# Mutations in a minibinder against L-ectoine synthase

The target is L-ectoine synthase from Pseudomonas.

Target sequence: MFVRNKSDIEKTAHFVEWGAGTSHRLLTEKDGMGYTVCHTVVRAGTESLLHYRNHLEACYCIAGEGEIEDMEGNVYPIRPGDIYVLDQHDRHYLRGGKDQDLILVSVFNPPLKGDERHNLNDASGSAY

Starting binder sequence: GKHKHRSKAELKKDIKRTKKLIKRIKEHHAKAIKDGDDILAKQHQNYLIELKQELAELQAEAQ

Backbone model:
């Protein structure tokens, strides 16, 4: 067993800033748990188009506010206590709040390696 | 859903849905350009390329 704090990884490759936010990958593939857990910040006033082709994702909101939009145009506000689930490798828009960052615990399976970055030249949205 | 063989009715529905999505993504692309969000604008451009390819494949299957 072990304990890890967000600050332990902030100067490592497991802290990644993506366009509109940050990702602290607190569990990765090498930890052997079968999933990744991240602390995720989506900055207020930002919008990203995301598509995780290789991982399922579930995100639990612990603070702030934001919204998620599917490719059908349905918009779901996200508040603390909400979980949203991308169980079909769903492409989606993710937005921070107007005045507040959206703070998430993000879970991926299979796990991330931990150093994935957005590939802006990839077709169809930022992905890993 | 996609599978090995689709009915003509299913293909027509998928074509209509894909065309509607292309129109919506063009609107999002124009907004991202107007807002100066170059990253988001590039993402939409790449997605439009993918959607146009998908539409062409559906239309070919429906022939």
């Amino acid at each position: 067993m072990f304990v890890r704090n967000k600050s332990d990884i902030e100067k490592t490759a497991h802290f990644v800033e993506w366009g509109a936010g940050t990702s602290h990958r607190l569990l990765t593939e090498k930890d052997g748990m079968g999933y990744t857990v991240c602390h995720t910040v989506v900055r207020a006033g930002t919008e990203s188009l995301l598509h995780y082709r290789n991982h399922l994702e579930a995100c639990y909101c612990i603070a702030g506010e934001g919204e998620i939009e599917d490719m059908e145009g349905n918009v779901y506000p996200i508040r603390p206590g909400d979980i949203y689930v991308l169980d079909q490798h769903d492409r989606h828009y993710l937005r921070g709040g107007k005045d507040q960052d959206l703070i998430l615990v993000s879970v991926f399976n299979p796990p991330l390696k931990g150093d994935e970055r957005h590939n802006l030249n990839d077709a169809s949205g930022s992905a890993y | 859903g996609k599978h090995k063989h689709r009915s003509k009715a299913e293909l027509k529905k998928d074509i209509k849905r894909t065309k509607k999505l292309i129109k919506r993504i063009k609107e999002h692309h124009a907004k991202a350009i107007k807002d100066g969000d170059d990253i988001l604008a590039k993402q939409h451009q790449n997605y439009l390329i993918e959607l146009k390819q998908e539409l062409a494949e559906l239309q070919a299957e429906a022939q």

All structures and outcomes described here are computed predictions rather than experimental measurements.

## Y47Q/E50F

The Y47Q/E50F mutant is predicted to bind far more weakly than the parent sequence, the best design so far. In the parent's second helix, Tyr47 lies against target Met71, Arg91 and Ser124 and hydrogen-bonds to Arg91, while Glu50 forms a salt bridge with Arg91 and a hydrogen bond with Ser124. The mutant cannot be placed reliably on the target. Losing both the ring and the negative charge beside Arg91 is a likely cause, although their shares cannot be separated here.

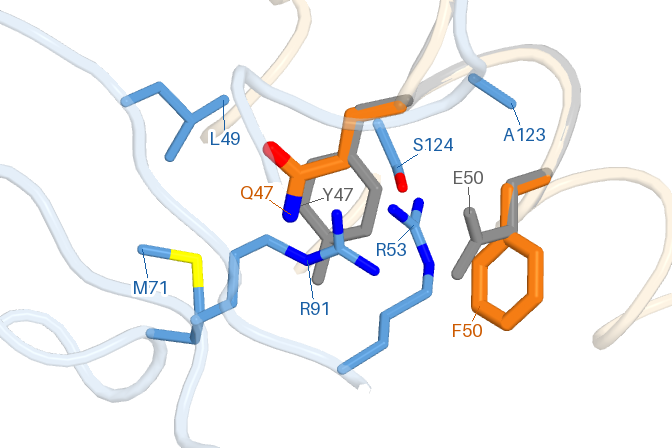
Y47Q/E50F laid onto the parent's pose near target Met71, Arg91 and Ser124, with old side chains gray, new ones orange and target residues blue. Dashes in these pictures mark polar contacts in a single prediction; the description keeps to bonds found in a majority of the models.

## I39L/L40A

With I39L/L40A, predicted binding is essentially unchanged, and the parent is retained. In the second helix, Leu39 keeps the contact of Ile39 with target Leu120 and adds Asn119, whereas Ala40 loses the contact of Leu40 with target Glu47. Binder Arg24 also shifts from target Glu72 toward Glu69 and Asp70. These gains and losses may offset one another.

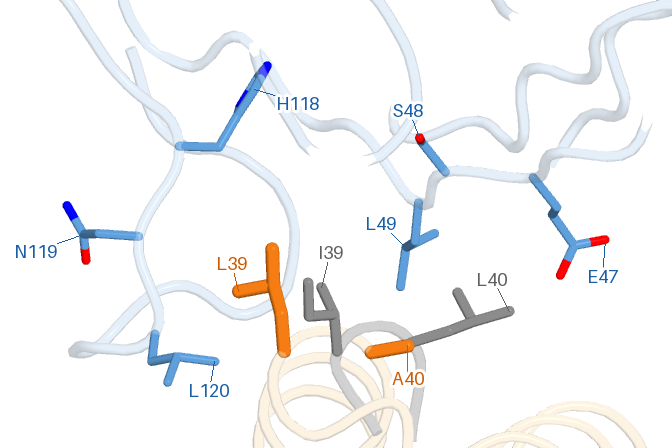
I39L/L40A beside target Glu47, Asn119 and Leu120.

## I25G

I25G is disfavored by the calculation and is discarded. Ile25, in the first helix, only grazes target Tyr93, so lost contact hardly explains why the mutant has no dependable pose. Glycine tends to destabilize helices, and it may weaken the structure that supports neighboring interface residues.

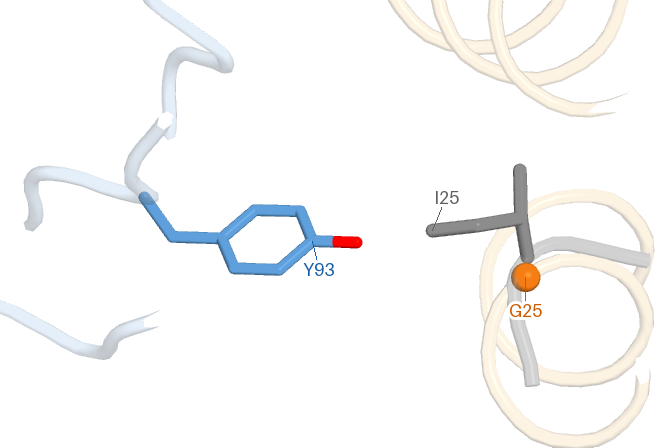
I25G near target Tyr93.

## L40I

The modelled interface deteriorates with L40I, which is set aside. Leu40 rests against target Glu47, but with isoleucine the binder's placement becomes uncertain. Since alanine is tolerated here alongside I39L, the lost contact alone is an unlikely cause. Isoleucine branches at the β-carbon, close to the backbone, and may fit this helical site poorly.

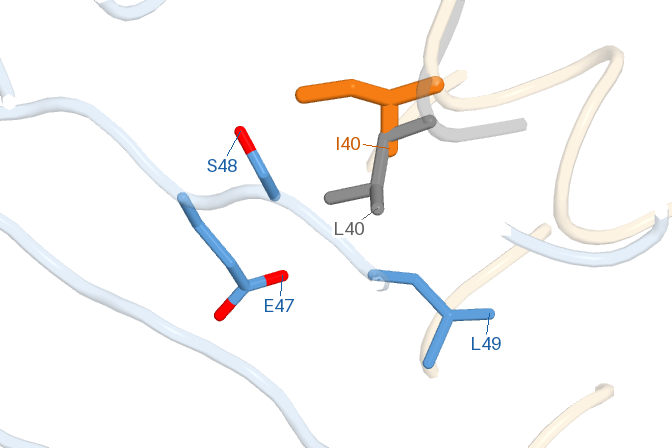
L40I beside target Glu47, Ser48 and Leu49.

## Y47I

Y47I is predicted to diminish binding, so tyrosine stays. Isoleucine is hydrophobic, but it lacks the flat ring that lies against target Met71 and Arg91 and cannot hydrogen-bond to Arg91 through its side chain. No reliable pose emerges, which suggests that hydrophobicity alone is insufficient here.

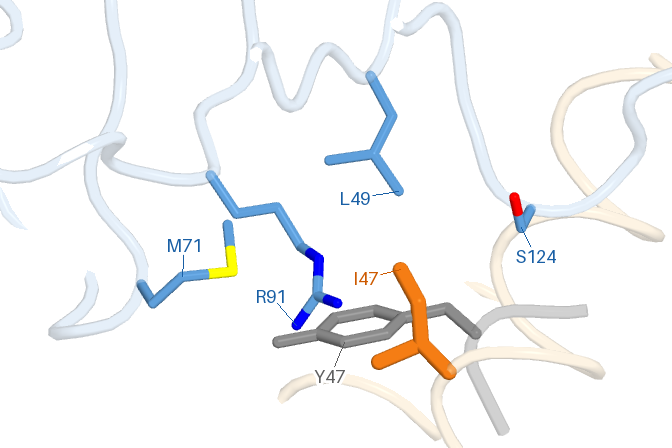
Y47I among target Leu49, Met71, Arg91 and Ser124.

## R24N

The R24N mutant is predicted to bind more weakly and is not kept. From the first helix, Arg24 hydrogen-bonds to the backbone of target Met71 and Glu72 and lies along Glu72 and Gly73. With asparagine, the binding mode is unresolved. This short side chain probably cannot reach the loop, nothing else is changed to compensate, and asparagine also suits helices poorly.

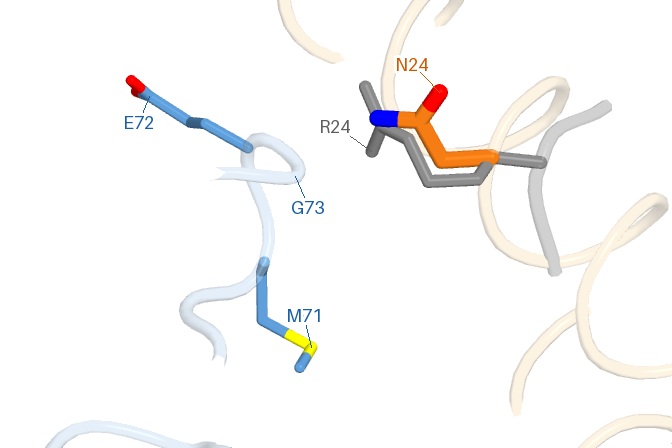
R24N opposite target Met71, Glu72 and Gly73.

## Y47N

The calculation disfavors Y47N, leaving the parent in place. Asparagine can form hydrogen bonds, but it is much too small to cover the surface that Tyr47 occupies on target Met71, Arg91 and Ser124, and the mutant has no trustworthy pose. Together with Y47I, this suggests that the site rewards tyrosine's combination of reach, aromatic surface and polarity.

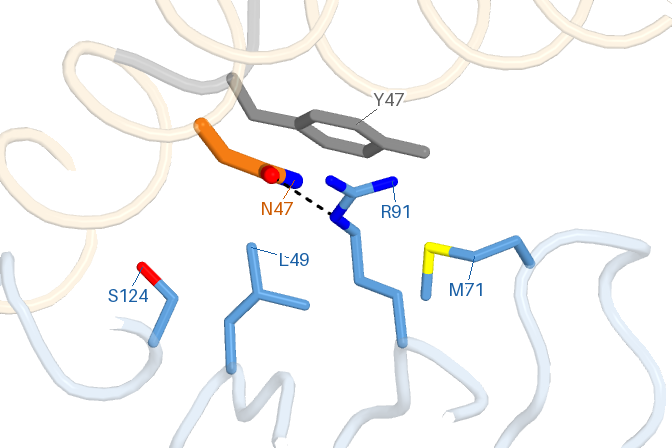
Y47N facing target Met71, Arg91 and Ser124.

## L40V/Y47E

L40V/Y47E is predicted to diminish binding sharply and is dropped. The parent's contacts from Leu40 to target Glu47, and from Tyr47 to Met71, Arg91 and Ser124, give way to an uncertain placement. Glutamate could in principle pair with Arg91, but it offers no ring for packing, and valine is β-branched like isoleucine. Either mutation or both may be responsible.

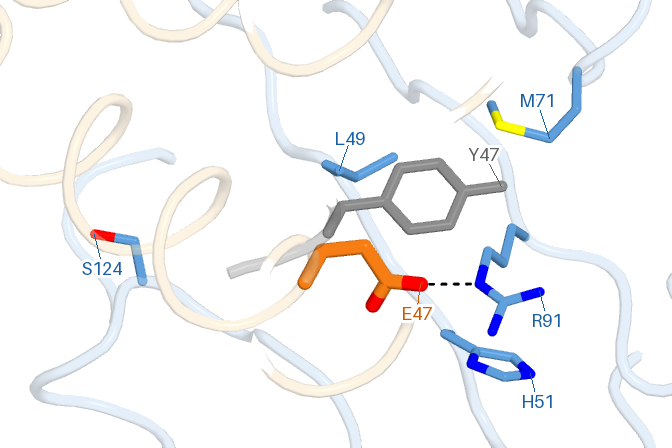
The Y47E mutation of L40V/Y47E, near target Leu49, Met71 and Arg91.

## E50R

With E50R the modelled interface deteriorates severely, and Glu50 is retained. The salt bridge to target Arg91 cannot survive the charge reversal, and the model no longer settles on a pose. Repulsion from Arg91 and nearby Arg53 is the probable reason. This single mutation indicates that position 50 matters in its own right.

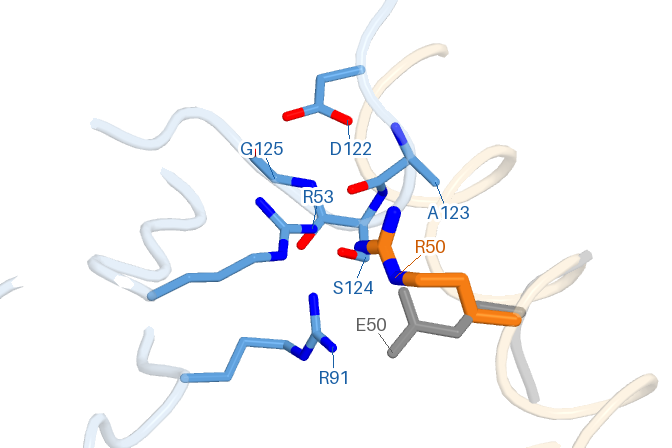
E50R laid onto the parent's pose near target Arg53, Arg91 and Ser124.

## H5R

H5R makes no appreciable difference to predicted binding and is not adopted. Position 5 lies in a loop near the binder's N-terminus, where neither histidine nor arginine makes lasting contact with the target.

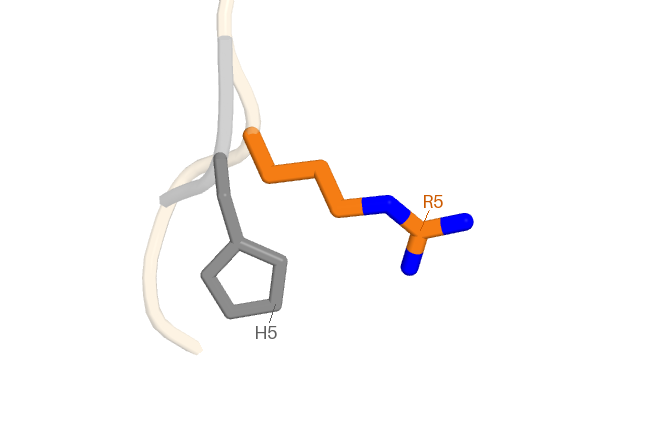
H5R, with the old binder laid onto the new pose and no target residue close enough to draw.

## K42Q

The K42Q mutant is predicted to bind more tightly and becomes the parent sequence. Lys42, in the second helix, only brushes target Asn121, and Gln42 has no persistent partner, so local contacts do not explain the gain. Elsewhere, binder Leu40 gains contact with target Ser48 and binder His44 with Leu49. Binder Arg24 trades target Glu72 for a salt bridge with Glu69, while binder Leu21 leaves Met71. Removing the charge may let the binder settle slightly differently.

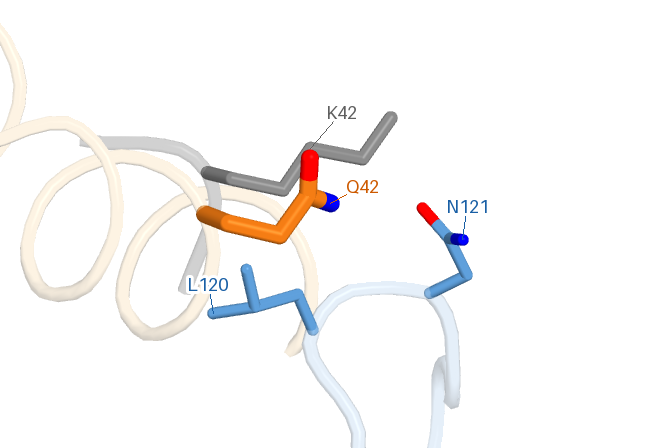
K42Q near target Leu120 and Asn121.

## I39D/L40F

Predicted binding holds level with I39D/L40F, so the parent remains the K42Q design. Position 39 is marginal in both, skimming target Gly19 as isoleucine and Leu120 as aspartate. Phe40 preserves the contacts with target Glu47 and Ser48 and extends to Tyr93, but binder His44 loses its packing against Leu49 and Tyr93. Binder Leu21 regains target Met71, and Arg24 moves from Glu69 back to Glu72 and Gly73. The larger ring seems to redistribute contacts, with no net benefit in this pairing.

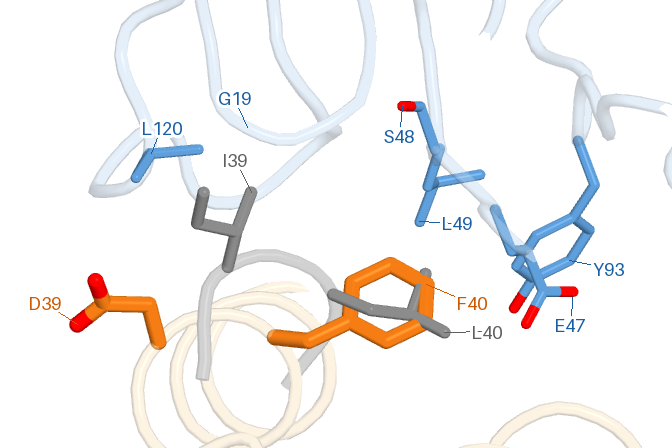
I39D/L40F with target Glu47, Ser48, Tyr93 and Leu120.

## H28R

H28R is predicted to boost binding and is carried forward with K42Q. In this parent, His28 of the first helix makes only glancing contact with target Tyr93. Arg28 lies against that ring and forms a salt bridge with target Glu69, taking over from binder Arg24. Its length and charge appear to suit both partners well enough to outweigh the nearby positive charge of target Arg95.

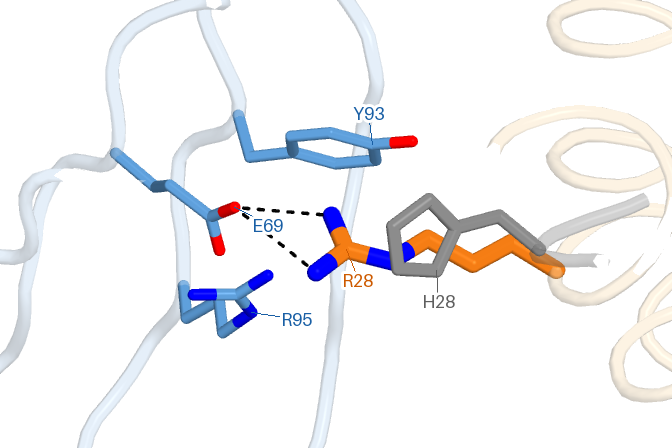
H28R among target Glu69, Tyr93 and Arg95.

## K20R

The calculation is indifferent to K20R, and the parent keeps its lysine. The mutation preserves the positive charge at this position in the first helix, and neither side chain engages the target consistently.

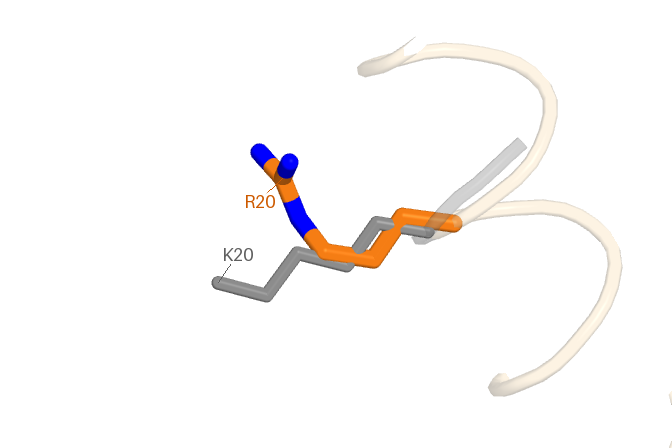
K20R, with no target residue close enough to draw.

## D14R

D14R leaves the modelled interface about as good as before and is not retained. Neither Asp14 nor Arg14, in the first helix, holds a contact with the target, which probably explains why even a charge reversal has so little effect.

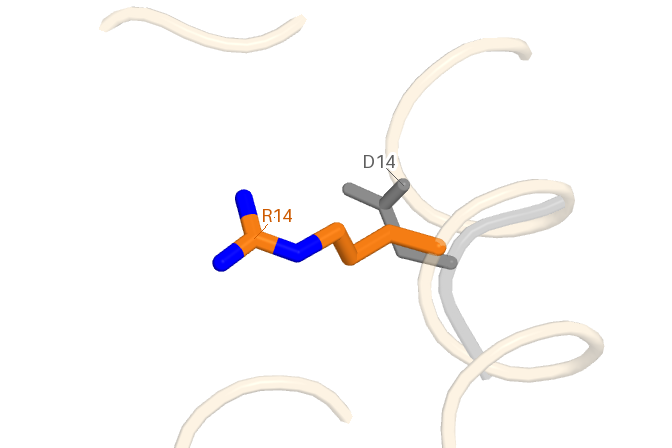
D14R, with no target residue within drawing range.

## K20R/R24M

The modelled interface improves with K20R/R24M, and both mutations are kept. Met24 makes no sustained target contact, giving up the hydrogen bond from Arg24 to the backbone of target Met71. Arg20 takes over that bond and adds a salt bridge to target Glu72, where Lys20 had no partner. Binder Leu21 returns to Met71, while binder Ile39 loses contact with Leu120.

Because K20R alone is neutral in the same parent, the gain appears to require R24M, which is not tested by itself. Removing Arg24 may free the loop for Arg20. Unlike in R24N, other arginines now engage this region, and methionine is well suited to a helix.

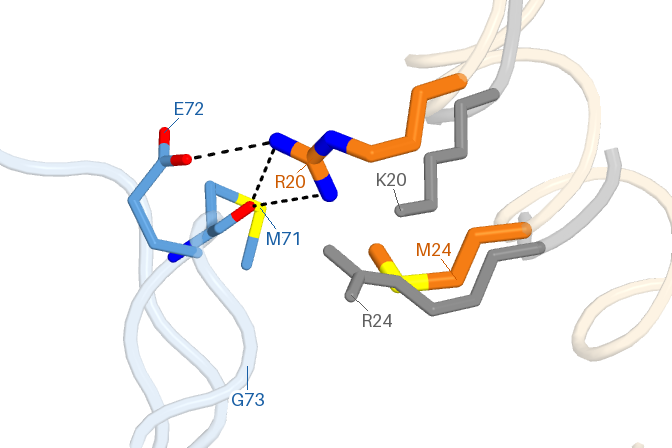
K20R/R24M opposite target Met71, Glu72 and Gly73.

## The resulting design

The best design overall carries K20R/R24M/H28R/K42Q. It is predicted to bind far more tightly than the starting binder, and its interface is modelled with confidence.

Final binder sequence: GKHKHRSKAELKKDIKRTKRLIKMIKERHAKAIKDGDDILAQQHQNYLIELKQELAELQAEAQ

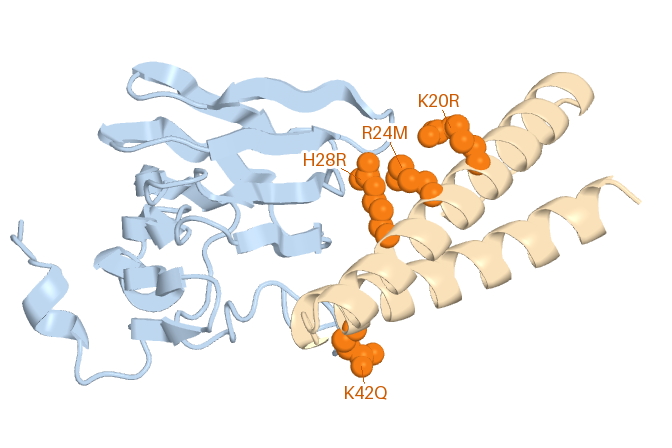
The whole final complex, with the target pale blue, the binder pale orange and side chains that differ from the start shown as orange spheres.

## What the target asks of a binder

On the binder's second helix, the predictions favor tyrosine at position 47, against target Leu49, Met71 and Arg91, and glutamate at position 50, paired with target Arg53 and Arg91. Binder Gln43 hydrogen-bonds to the backbone of target Leu49 and His44 to Tyr93, although neither is tested by mutation. Leucine suits position 40, beside target Glu47 and Ser48, with alanine and phenylalanine tolerated in double mutants. Position 39 appears permissive, and glutamine is preferred to lysine at 42.

On the first helix, the predictions favor arginines that reach the target's acidic residues. Binder Arg28 pairs with Glu69 and lies against Tyr93, while Arg17 and Arg20 pair with Glu72, the latter in the presence of Met24. Binder Leu21 supplies hydrophobic contact with target Met71.

The calculations argue against positive charge at position 50, smaller nonaromatic residues at 47, β-branching at 40, glycine at 25 and an uncompensated asparagine at 24. Adding arginine at positions 5 or 14, which do not engage the target, brings no predicted benefit.